Engineer: The target is nitrate reductase from Bacteroidota, possibly just one domain: MKNYFNKQVDSDSKEISIKIKQWVKTYFRLPDEGCVVMVSELTCADEGCPDIETVISILMKPEAKILKINKPTALIRIHDIQALGEKHLAENII

The starting minibinder is: SLKKKSDEVANIMIELVRKANKPGDTLTEKELEKLAKKSRKRIKKIVKNLSSKDFVLLAFNALVRVRKVMIREGGVKVTPSPDFRDTILEVLNQ

Analyst: Every structure here, and every gain, loss or tie, is computed rather than measured.

Engineer: First trial, binder glutamate 90 to tyrosine. Is predicted binding up, down or flat?

Analyst: Sharply down, with no reliable pose. In helix 4, Glu90 forms salt bridges with the target's Lys21 and Lys25 and rests against its Val36. A bulky, neutral ring probably cannot replace that charge pairing.

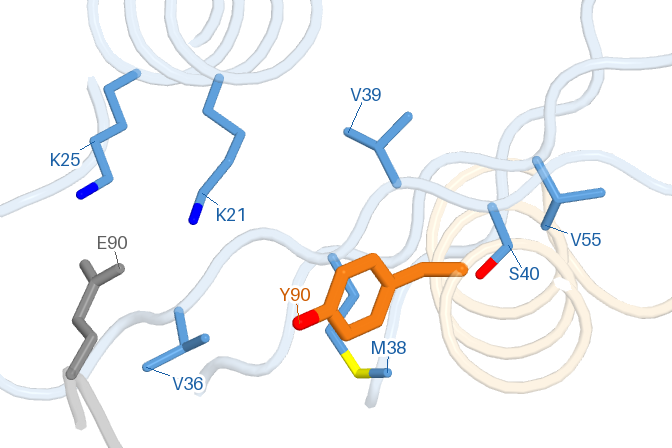
Glutamate 90 to tyrosine, overlaid on the earlier pose near target Lys21, Lys25 and Val36, with the old side chain gray, the new orange and target residues blue. These views use one predicted model apiece and draw its polar contacts as dashes; a bond that most other predictions lack is treated as absent in the text.

Engineer: How would binding shift with lysine 48 to asparagine?

Analyst: It would probably not shift. Lys48, in helix 2, grazes the target's Lys61, while asparagine makes a backbone hydrogen bond there. The starting design remains the current lead.

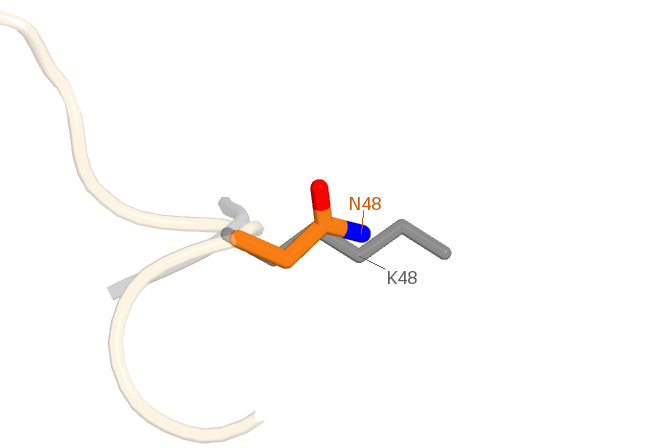
Lysine 48 to asparagine, with no target residue close enough to draw.

Engineer: Take lysine 19 to glutamate, valine 66 to threonine, methionine 70 to alanine and glycine 75 to tyrosine together. Does that variant retain less affinity?

Analyst: No, it is predicted to hold more, and becomes the current lead. Positions 19 and 66 make no lasting target contact either way. Position 70 loses a faint touch on the target's Leu42, and loop position 75 loses its backbone hydrogen bond to Ala45. The binder's Arg40 gains a salt bridge with the target's Glu63, but no single mutation can be credited.

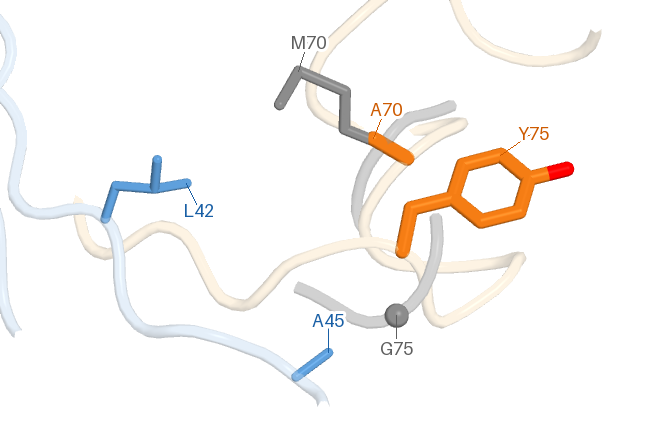
Glycine 75 to tyrosine and methionine 70 to alanine, with target Leu42 and Ala45.

Engineer: How would you describe the impact of leucine 63 to threonine?

Analyst: Positive, most likely, so it carries forward. In helix 3, leucine only skims the target's Ser57 and Leu59, whereas threonine packs against its Met38. The shorter side chain may fit better against these strands.

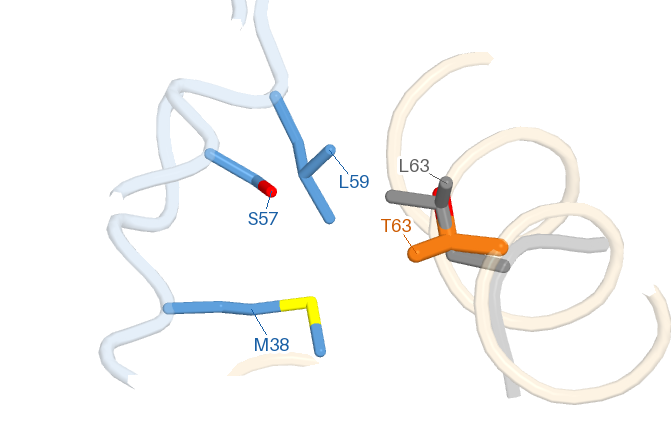
Leucine 63 to threonine, with target Met38, Ser57 and Leu59.

Engineer: Suppose we introduce proline 82 to glutamate. What happens?

Analyst: Binding would probably weaken greatly, with no dependable pose. Pro82 lies against the target's Ser13 and Lys14. Glutamate might seem suited to a lysine neighbour, but proline's compact ring may hold this loop in shape.

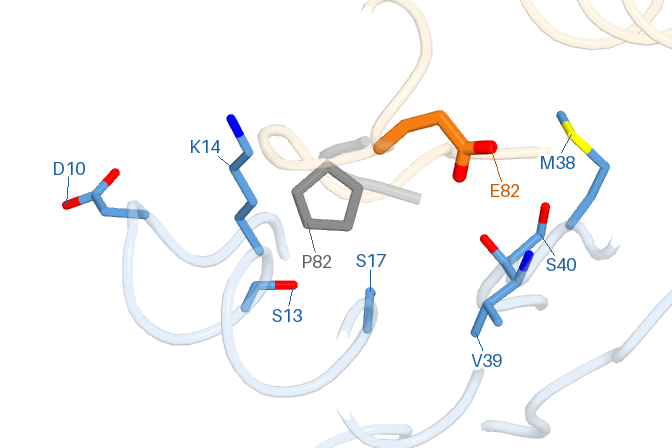
Proline 82 to glutamate, near target Ser13 and Lys14.

Engineer: Valine 76 to lysine: up, down or flat?

Analyst: Far down in the prediction, and the placement becomes uncertain. Val76, on the binder's strand, sits against the target's Leu42. A long, charged side chain probably suits that greasy neighbour poorly.

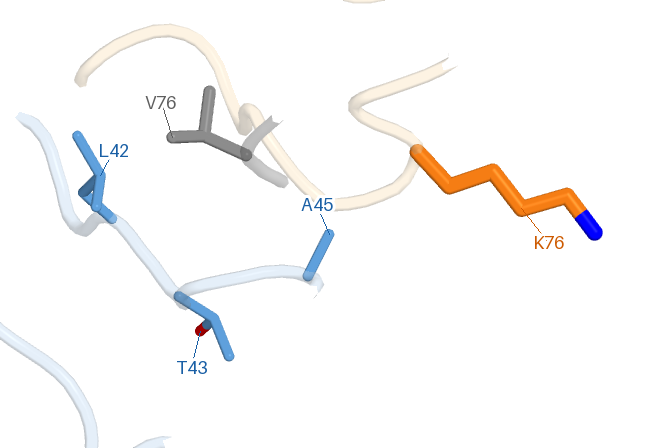
Valine 76 to lysine, overlaid on the earlier pose near target Leu42, Thr43 and Ala45.

Engineer: How would binding shift with leucine 50 to isoleucine, phenylalanine 55 to methionine, glutamate 90 to glycine and valine 91 to isoleucine?

Analyst: It would likely weaken severely, leaving no clear pose. In the current lead, Leu50 makes a backbone hydrogen bond with the target's Lys61, Phe55 covers its loop from Met60 to Glu63, and Val91 meets its Val36. Glycine also removes the charge at 90. The blame cannot be divided.

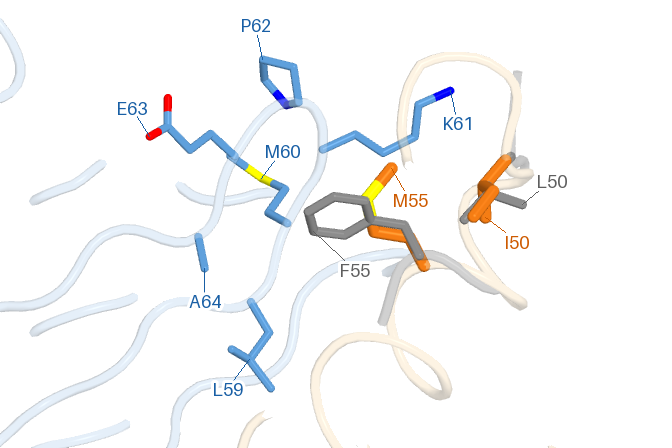
Phenylalanine 55 to methionine and leucine 50 to isoleucine, overlaid on the earlier pose near target Met60 to Glu63.

Engineer: Does phenylalanine 55 to leucine, alone, retain less affinity?

Analyst: Yes, much less is predicted, with no settled pose. Leucine is still hydrophobic, which suggests the target's loop needs the broad, flat ring that helix 3 presents here.

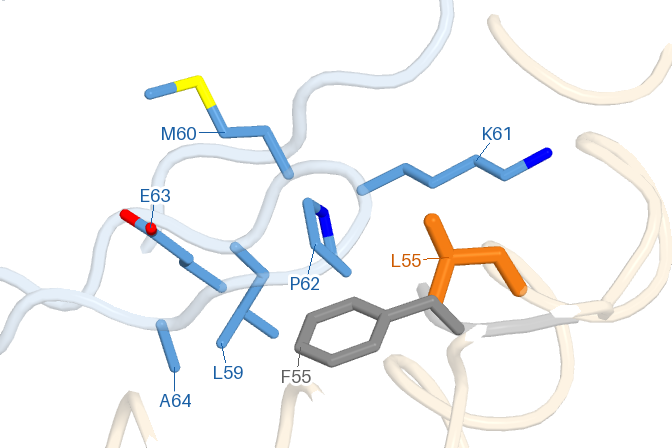
Phenylalanine 55 to leucine, near target Met60 to Glu63.

Engineer: What is the impact of lysine 77 to phenylalanine?

Analyst: Strongly negative, most likely, and no trustworthy pose emerges. Lys77 pairs with the target's Thr43 backbone to backbone. Phenylalanine could in principle do the same, so the contacts don't explain this loss.

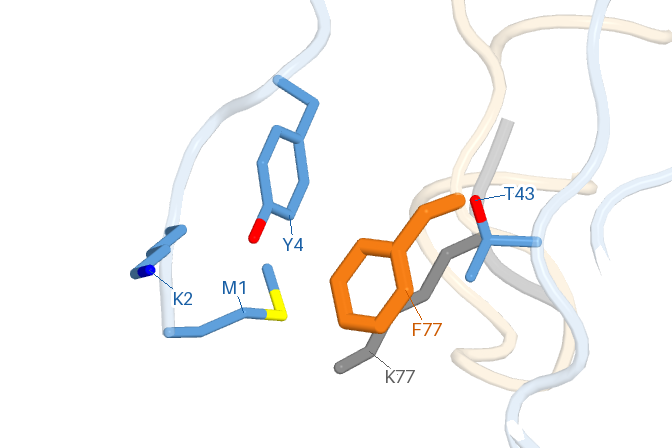
Lysine 77 to phenylalanine, with target Met1, Lys2, Tyr4 and Thr43.

Engineer: Suppose we try phenylalanine 55 to aspartate?

Analyst: Binding would probably fall steeply, without a defined pose. Like leucine, aspartate lacks the ring that covers the target's loop, and its charge may also repel Glu63 there.

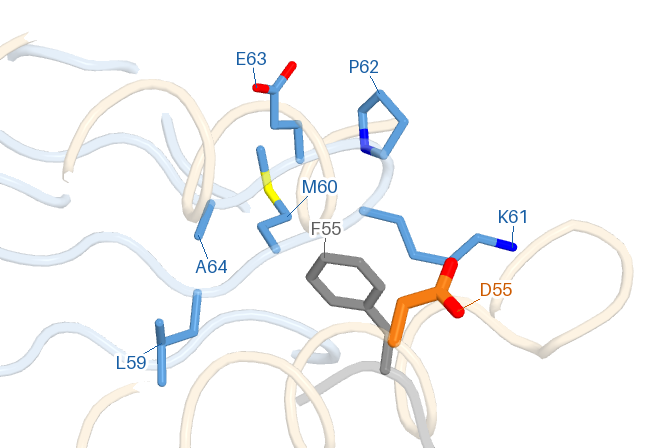
Phenylalanine 55 to aspartate, overlaid on the earlier pose near target Met60 to Glu63.

Engineer: Valine 78 to alanine: up, down or flat?

Analyst: Up, by prediction, making this the current lead. Valine packs against the target's Leu42, while alanine only brushes it and Glu41. The binder's Val76 also leaves Leu42, and its Ser81 loses a hydrogen bond to Val39. However, Tyr75 restores the backbone bond to the target's Ala45, and Asp83 trades packing on Lys14 for a hydrogen bond to Ser17. A smaller side chain may let the strand settle differently.

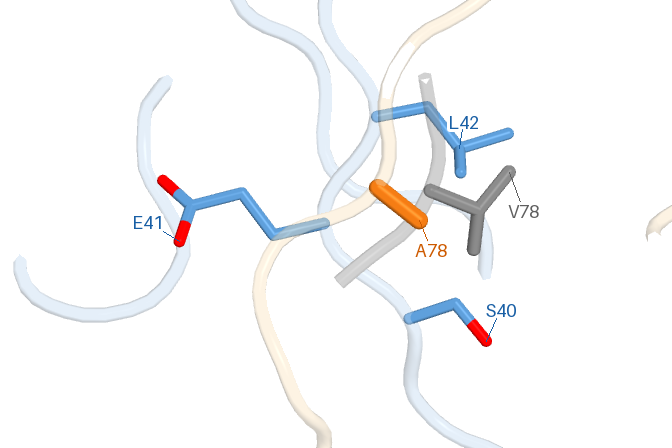
Valine 78 to alanine, with target Ser40, Glu41 and Leu42.

Engineer: How would binding shift with lysine 44 to glycine, threonine 63 to arginine, proline 82 to tyrosine and glutamine 94 to tyrosine?

Analyst: It would likely weaken drastically, with no credible pose. These mutations put at risk Lys44's salt bridge to the target's Glu63, the packing of Thr63 and Pro82, and Gln94's hydrogen bonds to the target backbone at Gly34 and Cys35. Any could matter.

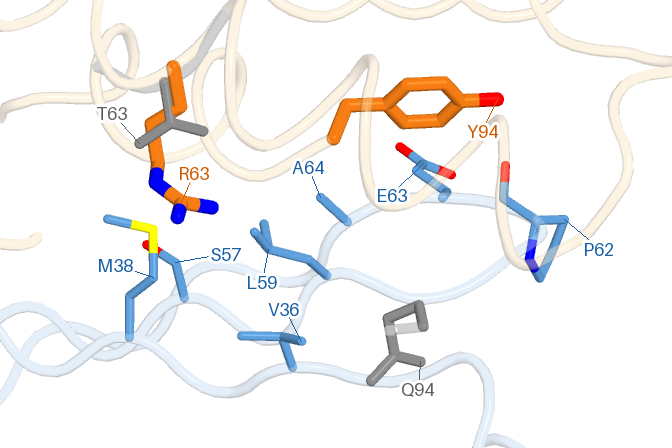
Glutamine 94 to tyrosine and threonine 63 to arginine, overlaid on the earlier pose near target Val36 and Met38.

Engineer: Does combining phenylalanine 55 to leucine, threonine 63 to phenylalanine, valine 64 to tyrosine and proline 82 to lysine retain less affinity?

Analyst: Yes, far less is expected, and the pose is unresolved. Leucine at 55 was already damaging alone. Two new rings might crowd the target's Met38, which Thr63 contacts and Val64 grazes, and lysine might repel its Lys14, but those effects aren't isolated.

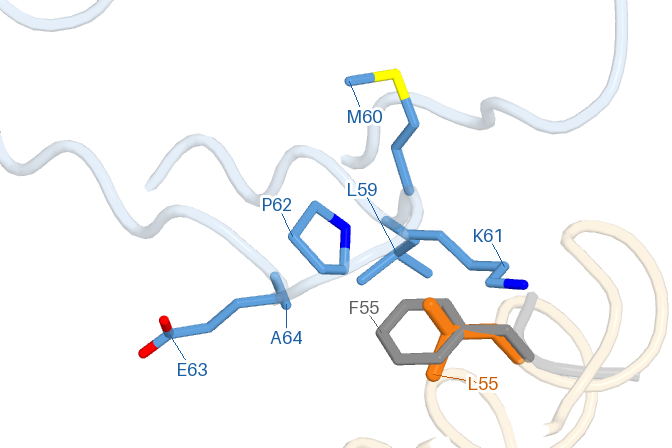
Phenylalanine 55 to leucine, overlaid on the earlier pose near target Met60 to Glu63.

Engineer: How would you describe the impact of arginine 40 to lysine?

Analyst: Negligible, most likely, so arginine stays. Either residue reaches from helix 2 to form a salt bridge with the target's Glu63. The binder's Lys44 loses its own bridge, suggesting one positive partner may suffice.

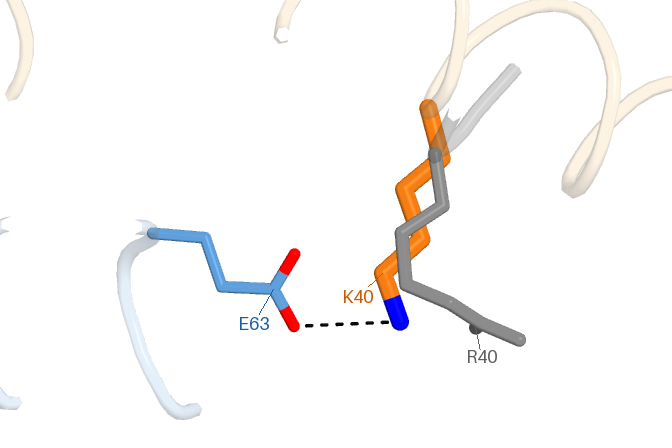
Arginine 40 to lysine, with target Glu63.

Engineer: Suppose we introduce threonine 87 to aspartate?

Analyst: Probably little change, so threonine stays. Its hydrogen bond to the target's Lys21 becomes a salt bridge, and Glu90 regains its bridge to Lys25. Since the binder's Asp83 and Glu90 already pair with Lys21, another acid may add little.

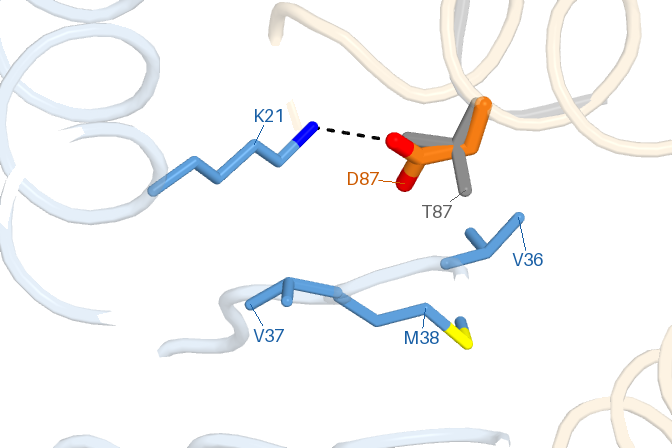
Threonine 87 to aspartate, near target Lys21 and Met38.

Engineer: Phenylalanine 60 to valine: up, down or flat?

Analyst: Predicted to be far down. Valine still reaches the target's Met38 and Leu59 from helix 3, but probably fills less of that hydrophobic patch. Elsewhere, the binder's Tyr75 loses its bond to Ala45, and its Thr87 swaps the Lys21 bond for packing on Met38.

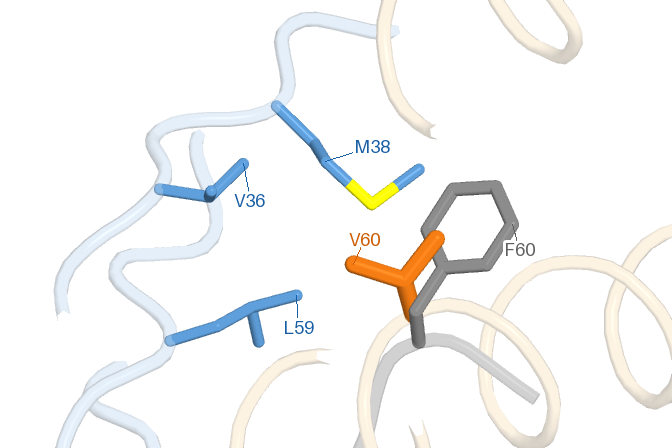
Phenylalanine 60 to valine, with target Val36, Met38 and Leu59.

Engineer: Which design is best overall?

Analyst: The one carrying Glu19, Thr63, Thr66, Ala70, Tyr75 and Ala78, predicted to bind far better than the start: SLKKKSDEVANIMIELVREANKPGDTLTEKELEKLAKKSRKRIKKIVKNLSSKDFVLLAFNATVRTRKVAIREGYVKATPSPDFRDTILEVLNQ

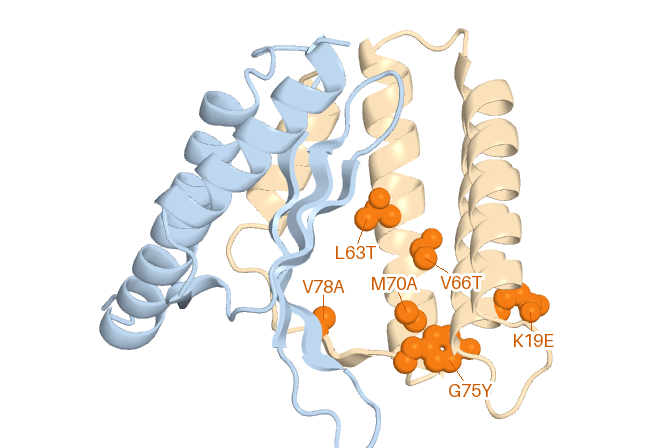
The final complex, target pale blue and binder pale orange, with side chains that differ from the start as orange spheres.

Engineer: What does this target want from a binder?

Analyst: The predictions favor phenylalanine at 55 against the target's Met60 to Glu63 loop, and at 60 over its Met38 and Leu59, with a compact threonine at 63. They favor backbone pairing from binder positions 75, 77 and 79 to the target's Ala45, Thr43 and Glu41, with alanine at 78 and proline at 82.

Around that core, the modelled interface sets acids at 83, 86 and 90 against the target's Lys14 and Lys21, and positive charge at 40 and 44 against its Glu63, though extra salt bridges bring no clear gain. Avoid shrinking either phenylalanine, replacing Glu90 or Pro82, or putting lysine at 76 or phenylalanine at 77.